# Mutating a minibinder against a Marinomonas STAS protein

The target was the sulfate transporter/antisigma-factor antagonist STAS from Marinomonas.

Target sequence: MINCVKRDGVATIEIQGAFDFSCHKGFTEAIEKLKAEEVVRVDLSQTTYLDSSALGMLILLRDHVKVVNGSVVLFSPDETVNNALKMANFDRLFKIER

Starting minibinder sequence: NDEEEEVSESMLQLAEAYKDLFETGLFDKIMDDFKKEYEKNGTITKDVVRKILEKYRDENGKFSREQLDLLVDAMFEEFMKYIKNN

Backbone model:
Amino acid sequence: MINCVKRDGVATIEIQGAFDFSCHKGFTEAIEKLKAEEVVRVDLSQTTYLDSSALGMLILLRDHVKVVNGSVVLFSPDETVNNALKMANFDRLFKIER
Amino acid sequence: NDEEEEVSESMLQLAEAYKDLFETGLFDKIMDDFKKEYEKNGTITKDVVRKILEKYRDENGKFSREQLDLLVDAMFEEFMKYIKNN
């Protein structure tokens, strides 16, 4: 399940449960609603799993946000999700916060 | 080490391929073709998945051969999960 919340110039995309290709429509819709926010936060605190399609969605988000000089922050991944991100070297592409 | 570097590069290539599928709208078309094959035959194989992906690669000029190979394995696995959950 994907929710997008905007507050104080930050857009937060919340991902609950599996972050897999079933999320692509909701994630793409969230990207289309962005309005040049300085920071887009992907809240992974309730994310249980991500697959390679989720990595593709994150790259899509980063490319979109980069065009308007924003940045993407990945927030609060658990050990499983964080390990998957590190295996893809996404810690080099994104700031990962706890 | 070289094996970890190769895995990371492959994962990035696969992620880029998925990004292209989402960006171009091909993902939904490919998933519809997978569903049609599954409904018709009661199953789908990696060979059929590859054949479908090759069709869209030929029509659109996307995905390197390496990206195609990675997509076949990943999309087959994810489609089988999707069918079992739906």

Every structure and binding outcome described here came from computation rather than experiment.

## Trial 1: Leu12→Met/Lys19→Phe

In binder helix 1, Leu12 grazed target Phe90 and Leu93, while Lys19 lay against target Gly56, Ile59 and Leu60 and formed a salt bridge with Asp63. Predicted binding was preserved under these mutations, and the starting design remained the parent sequence.

Met12 brushed target Ala88, and Phe19 covered Ile59, Leu60 and Asp63. Aromatic packing may have offset the lost salt bridge.

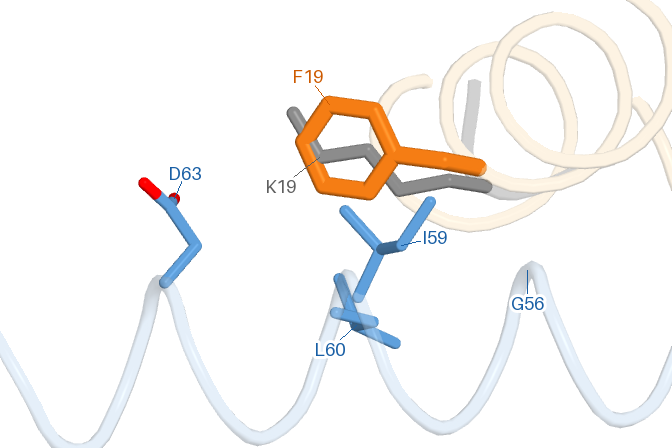
Lys19→Phe, with the old side chain gray, the new one orange, and target Gly56, Ile59, Leu60 and Asp63 blue. Only one of the repeated predictions is pictured each time, with dashes for its possible hydrogen bonds; a bond that most other predictions lack is treated as absent in the text.

## Trial 2: Glu16→Tyr/Tyr18→Ala

On the same helix, Glu16 rested on target Ile59, and Tyr18 on target Ser52 and Ser53. With both replaced, the modelled interface became weaker.

Tyr16 kept the Ile59 contact and hydrogen-bonded to target Arg62, but Ala18 only skimmed Gly56. Binder Met31 and Tyr82 also left target Phe21. Removing the ring at position 18 probably cost more than the new bond supplied.

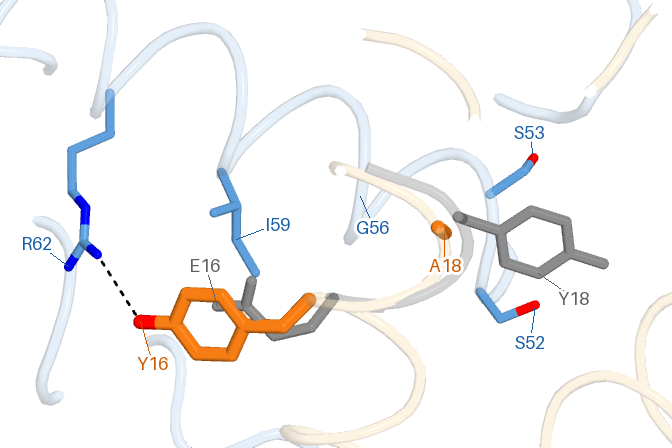
Tyr18→Ala and Glu16→Tyr beside target Ser52, Ser53, Gly56, Ile59 and Arg62.

## Trial 3: Leu14→Tyr/Glu78→Pro

Leu14 in helix 1 touched target Ser52. Glu78 in helix 4 contacted target Phe21 and Asp51, near the negative charges of both Asp20 and Asp51. According to the model, the pair likely diminished binding greatly.

The binder shifted, with Tyr14 bonding to the target's Ser52 backbone and Pro78 meeting Asp51 and Ser53. Binder Ser8 and Met11 lost their hold on target Met87. Proline, which lacks a backbone amide hydrogen, may have disturbed helix 4, although the bulkier Tyr14 could also have forced the move.

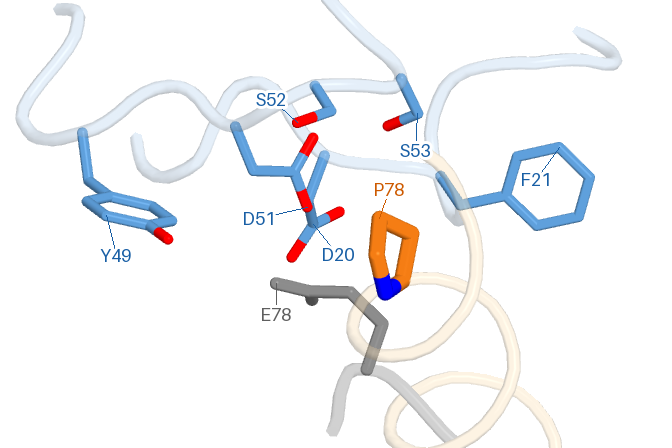
Glu78→Pro near target Asp20, Phe21, Asp51 and Ser53.

## Trial 4: Glu16→Tyr/Met31→Tyr/Asp69→Asn

Binder Glu16 contacted target Ile59, Met31 in helix 2 contacted target Phe21, and Asp69 in helix 4 had no stable partner on the target. With these mutations, predicted affinity rose, and the variant became the parent sequence.

Both tyrosines kept their predecessors' partners, while Asn69 stayed out of contact. The rings plausibly covered the hydrophobic Ile59 and Phe21 better, though no single mutation could be credited.

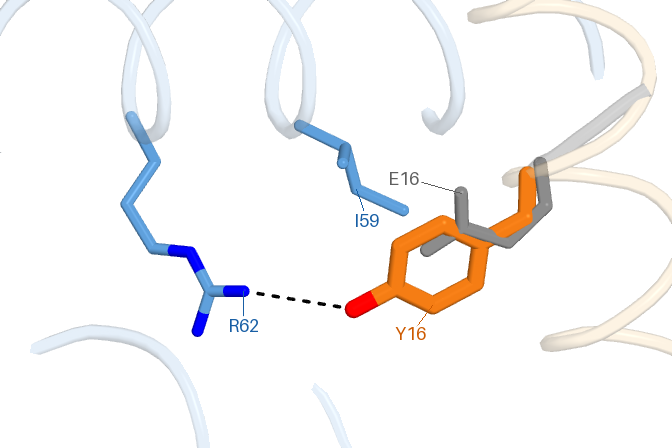
Glu16→Tyr beside target Ile59 and Arg62.

## Trial 5: Phe22→Ser/Glu78→Arg

Phe22 in helix 1 nestled against target His24, Ser53 and Met57, and binder Glu78 now hydrogen-bonded to target Ser52, close to Asp51. In silico, the variant's affinity declined steeply relative to the parent sequence.

The binder could not be placed reliably, so there were no new contacts to interpret. Arginine might have seemed a good match for Asp51, but either its length or the loss of the phenyl ring may have outweighed any attraction.

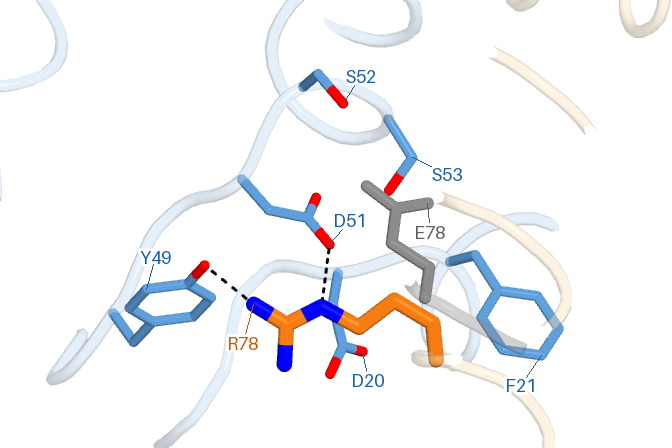
Glu78→Arg with target Asp20, Phe21, Asp51 and Ser52.

## Trial 6: Ala15→Ile/Tyr16→Phe/Lys19→Glu

Along helix 1, Ala15 touched target Leu55, Tyr16 touched target Ile59, and Lys19 paired with target Asp63. Under the three mutations, computed binding was impaired.

Ile15 additionally reached target Phe90 and Phe16 stayed on Ile59, but Glu19 put a negative charge beside Asp63. Repulsion was a likely cost, as was the departure of binder Ser8 and Met11 from target Met87.

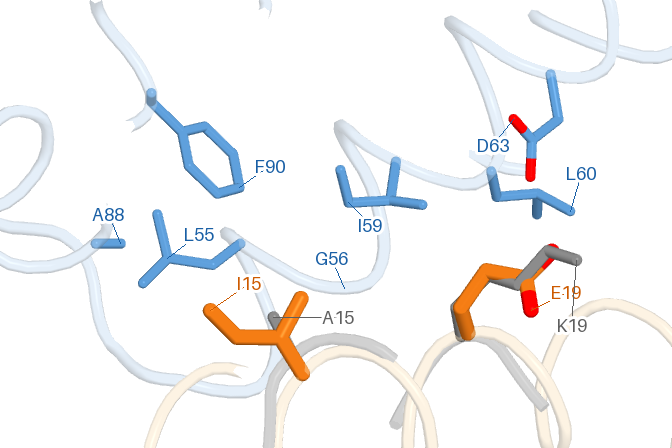
Lys19→Glu and Ala15→Ile among target Leu55, Ile59, Asp63 and Phe90.

## Trial 7: Tyr16→Glu/Tyr31→Asp

Binder Tyr16 and Tyr31 lay on target Ile59 and Phe21, respectively. With acids in their place, the interface was predicted to become weaker.

Glu16 still reached Ile59, whereas Asp31 scarcely met Phe21. The result supported the inference from trial 4 that at least one of these hydrophobic sites benefited from a ring.

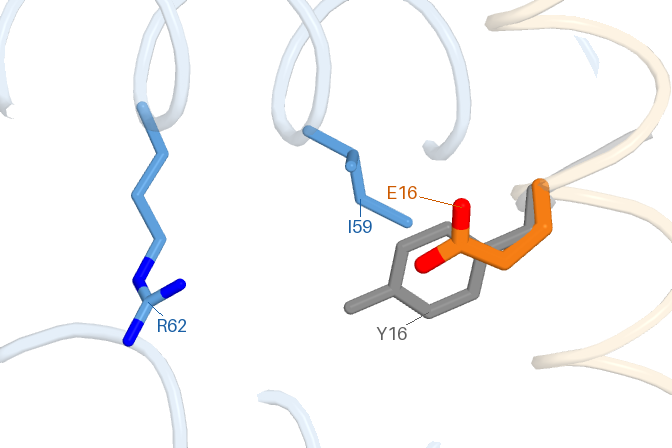
Tyr16→Glu beside target Ile59 and Arg62.

## Trial 8: Ser8→Tyr/Lys19→His/Asp28→Lys

In helix 1, Ser8 hydrogen-bonded to the target's Met87 backbone and Lys19 paired with target Asp63. Asp28 in helix 2 hydrogen-bonded to target His24. The model indicated that these mutations likely reduced binding severely.

Tyr8 now met target Arg62 and Asp63, His19 bonded to target His24, and Lys28 found no lasting partner. Such different neighbours suggested that helix 1 had been displaced, perhaps because several polar anchors went at once.

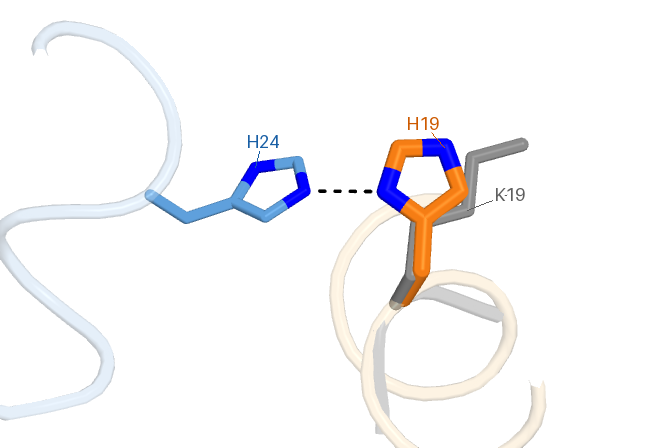
Lys19→His near target His24, with the old binder superimposed on the new pose.

## Trial 9: Leu12→Val/Lys19→Tyr

Binder Leu12 lightly touched target Ile59, Ala88, Phe90 and Leu93, while Lys19 stretched across target Gly56, Ile59 and Leu60 to Asp63. When both were mutated, expected affinity fell.

Val12 settled on Ala88, and Tyr19 retained the lysine's packing but exchanged its salt bridge for a hydrogen bond. Binder Asp28 lost its bond to target His24. Since trial 1 tolerated both losses, the contacts did not readily explain the decline.

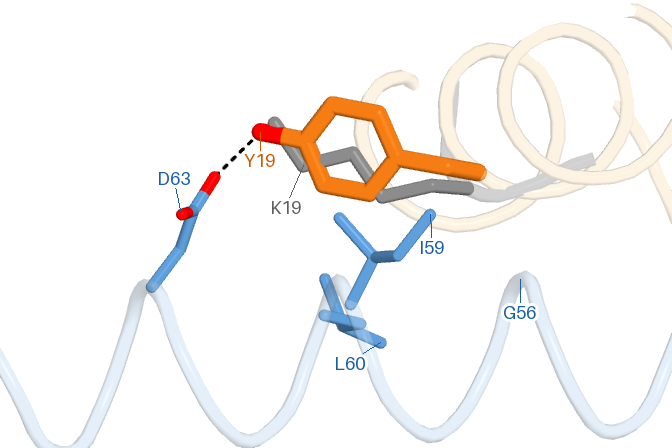
Lys19→Tyr against target Gly56, Ile59, Leu60 and Asp63.

## Trial 10: Met11→Ser/Tyr82→Trp

Met11 in helix 1 packed against target Met87 and Ala88, and Tyr82 in helix 4 against target Phe21. In silico, affinity dropped below that of the parent sequence.

Trp82 remained on Phe21, but Ser11 reached only Ala88, and the bond from binder Ser8 to Met87 disappeared. Serine was probably too small to secure this end of the helix.

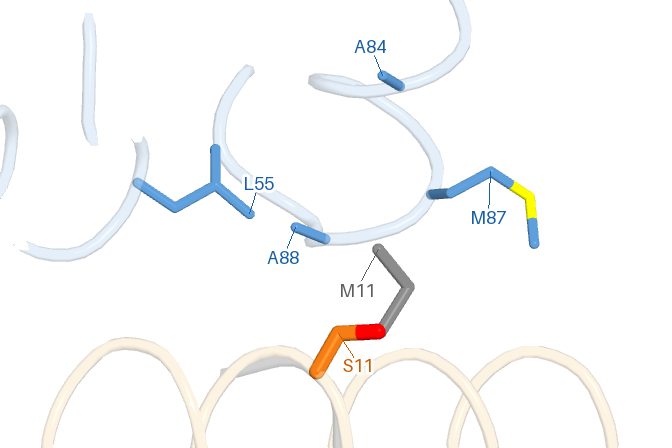
Met11→Ser near target Leu55, Ala84, Met87 and Ala88.

## Trial 11: Leu14→Ala/Glu78→Asp

Binder Leu14 leaned on target Ser52, to which binder Glu78 hydrogen-bonded. Predicted binding was improved under the two mutations, and both entered the parent sequence.

Ala14 hardly touched Ser52, while Asp78 bonded to the backbone of target Ser52 and Ser53. Binder Phe22 also gained target Gly56 and Leu60. The shorter side chains may have allowed closer seating, with the carboxylate accepting backbone hydrogen bonds despite the nearby charge of target Asp51.

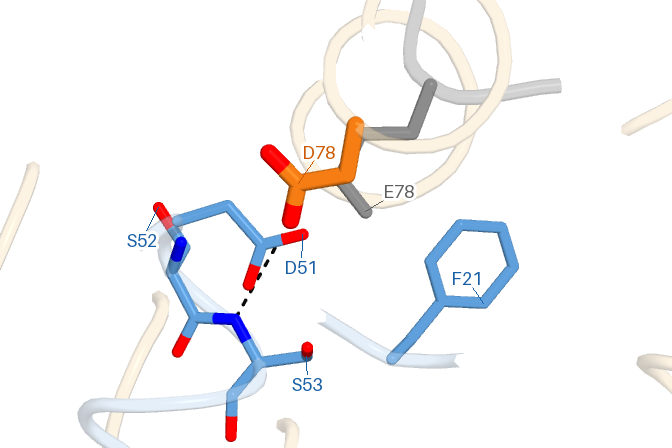
Glu78→Asp beside target Phe21, Asp51, Ser52 and Ser53.

## Trial 12: Tyr18→His/Lys81→Arg

Binder Tyr18 covered target Ser52 and Ser53, and Lys81 in helix 4 lay against target Tyr49. Under this pair, the modelled interface became stronger, and the variant took over as the parent sequence.

Both new residues kept the same partners. Binder Phe27 gained Ser53 and Asp78 engaged Ser52 more fully, although some contacts elsewhere lapsed. The smaller histidine ring may have made room around the serines, or arginine's flat guanidinium group may have suited Tyr49.

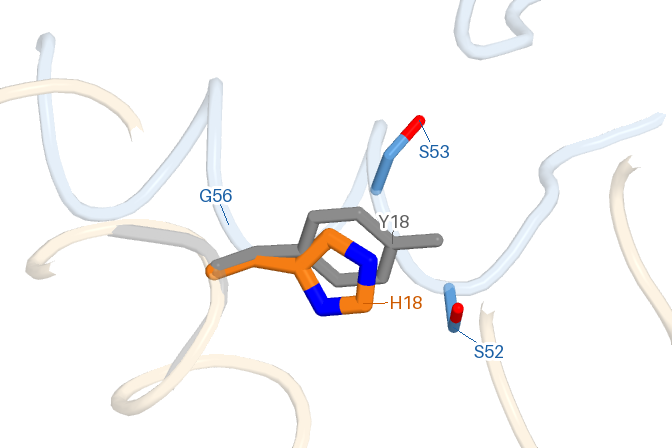
Tyr18→His beside target Ser52, Ser53 and Gly56.

## Trial 13: Glu3→Ala/His18→Lys

In helix 1, Glu3 made no persistent target contact, whereas His18 sat on target Ser52 and Ser53. By the model's account, these mutations likely diminished binding sharply.

Ala3 remained out of contact, and Lys18 hydrogen-bonded to both serines, while binder Phe27 lost Ser53. The new bonds perhaps failed to repay the cost of confining a flexible, charged side chain and stripping away its water.

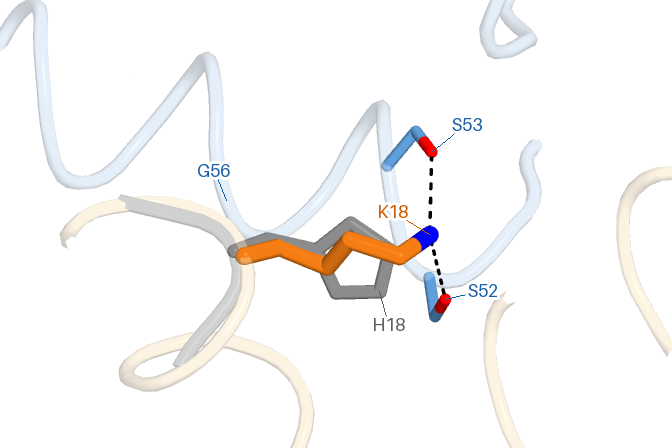
His18→Lys beside target Ser52, Ser53 and Gly56.

## Trial 14: Glu6→Lys/Val48→Glu

Neither Glu6 in helix 1 nor Val48 in helix 3 consistently touched the target. With both mutated, predicted affinity held steady, and the parent sequence was retained.

Lys6 and Glu48 likewise stayed off the interface, which probably explained why their charges mattered little.

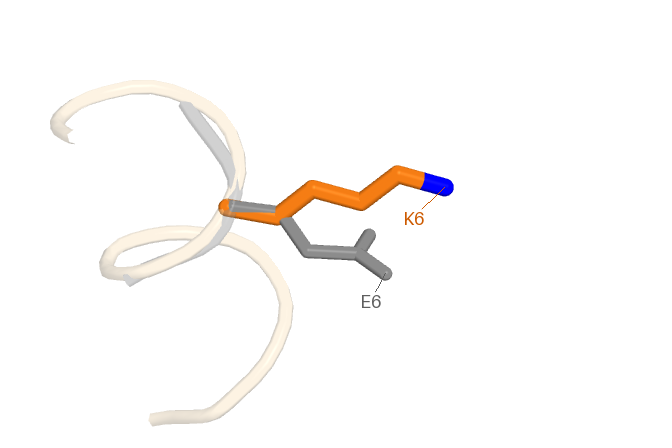
Glu6→Lys, with no target residue near enough to be drawn.

## Trial 15: Met11→Ile/Phe27→Gln

Binder Met11 contacted target Met87 and Ala88, and Phe27 in helix 2 contacted target Phe21, His24 and Ser53. The variant's computed affinity declined relative to the parent sequence.

Ile11 preserved both contacts, but Gln27 only grazed Phe21 and Ser53. Lost aromatic packing at position 27 seemed the likelier cause.

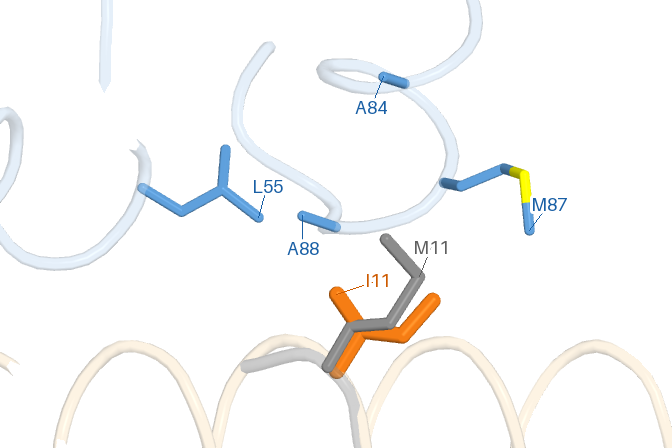
Met11→Ile near target Leu55, Ala84, Met87 and Ala88.

## Trial 16: Phe22→Leu/Met75→Lys

Binder Phe22 spanned target His24, Ser53, Gly56, Met57 and Leu60, while Met75 in helix 4 had no regular target partner. Under these mutations, predicted binding was greatly impaired.

Leu22 no longer reached Ser53 or Gly56. Lys75 hydrogen-bonded to Ser53, but binder Phe27 and Asp78 lost packing against the target serines. Leucine probably underfilled its site, and lysine may have brought a poorly accommodated charge into the interface.

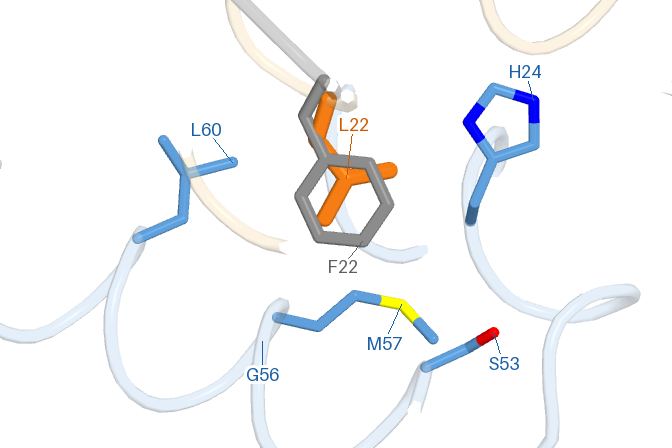
Phe22→Leu among target His24, Ser53, Gly56, Met57 and Leu60.

## Trial 17: Leu68→Phe/Met75→Lys

Leu68 and Met75, both in helix 4, lacked sustained contact with the target. With the two replaced, the interface was predicted to become far weaker.

No dependable arrangement of the complex emerged. The original residues may have supported the binder's own fold. Lys75 was common to this trial and the previous one, which cast suspicion on it, although it was never tested alone.

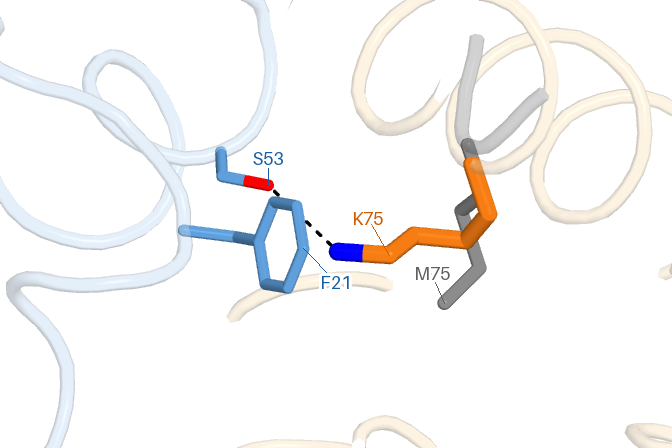
Met75→Lys with target Phe21 and Ser53.

## Trial 18: Glu23→Asp/Asp28→Asn/Asp78→Glu

Glu23 in helix 1 brushed target Leu60, binder Asp28 hydrogen-bonded to target His24, and binder Asp78 bonded to target Ser52 and Ser53. The model suggested that these conservative mutations likely reduced binding by a wide margin.

Asp23 still brushed Leu60, but Asn28 lost the His24 bond and Glu78 lost the bond to the Ser52 backbone. Binder Phe79 also left target Phe21. These polar contacts apparently depended on precise side-chain length and charge.

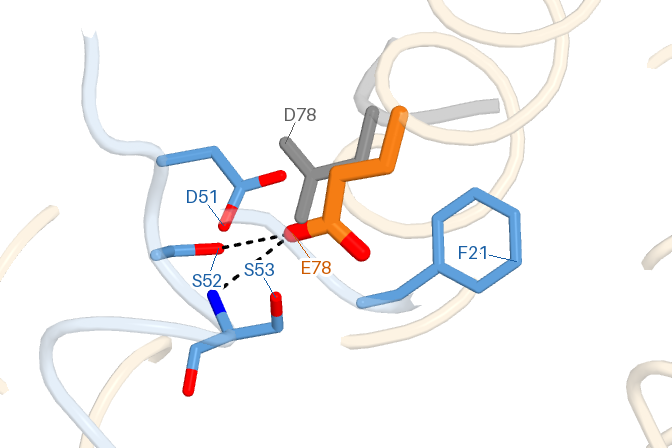
Asp78→Glu beside target Phe21, Asp51, Ser52 and Ser53.

## Trial 19: His18→Leu/Phe22→Leu/Asp78→Glu

Binder His18 and Asp78 both engaged target Ser52 and Ser53, and binder Phe22 filled the adjoining site around target Met57. With all three mutated, modelled affinity fell.

Leu18 stayed on the serines and Glu78 bonded to both backbones, but Leu22 retained only Met57. As in trial 16, reduced packing at position 22 was a plausible cause.

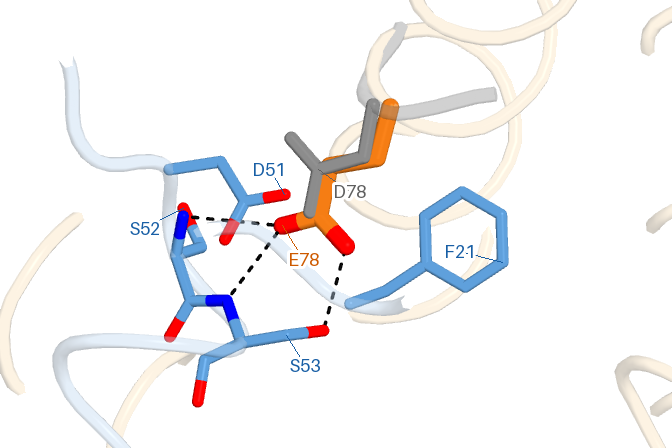
Asp78→Glu with target Phe21, Asp51, Ser52 and Ser53.

## The resulting design

The best design was the parent sequence established in trial 12, carrying Leu14→Ala/Glu16→Tyr/Tyr18→His/Met31→Tyr/Asp69→Asn/Glu78→Asp/Lys81→Arg. It was predicted to bind far better than the starting design, through a confidently modelled interface.

Final sequence: NDEEEEVSESMLQAAYAHKDLFETGLFDKIYDDFKKEYEKNGTITKDVVRKILEKYRDENGKFSREQLNLLVDAMFEDFMRYIKNN

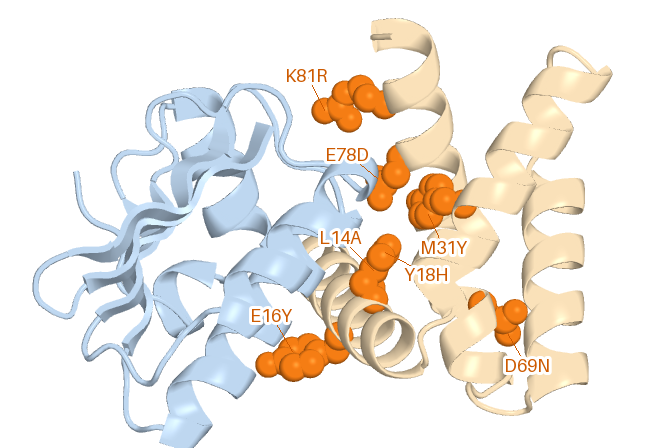
The final complex, with the target pale blue, the binder pale orange and side chains that differ from the start as orange spheres.

## What the target wanted from a binder

Because mutations always came in groups, preferences at single positions remained inferences. The predictions favored broad hydrophobic coverage by helix 1, with Met11 on target Met87 and Ala88, Ala15 on target Leu55, Tyr16 on target Ile59, and Phe22 among target His24, Met57 and Leu60. They also favored surrounding target Phe21 with aromatic rings, supplied by binder Phe27, Tyr31, Phe79 and Tyr82.

Around target Ser52 and Ser53, the preferred binder residues were compact: alanine at 14, histidine at 18 and a backbone-bonding aspartate at 78. Binder Ser8 and Asp28 provided hydrogen bonds to target Met87 and His24, and binder Arg81 rested on target Tyr49. Binder Lys19 combined packing with a salt bridge to target Asp63, although a variant with phenylalanine there fared about as well.

The predictions disfavored variants with small or polar replacements at binder positions 11, 22, 27 and 31, an acid at 19, lysine at 18 or 75, or proline or arginine at 78. Even leucine for Phe22 or glutamate for Asp78 accompanied weaker predicted binding, and a new hydrogen bond was no assurance of improvement when the surrounding packing was lost.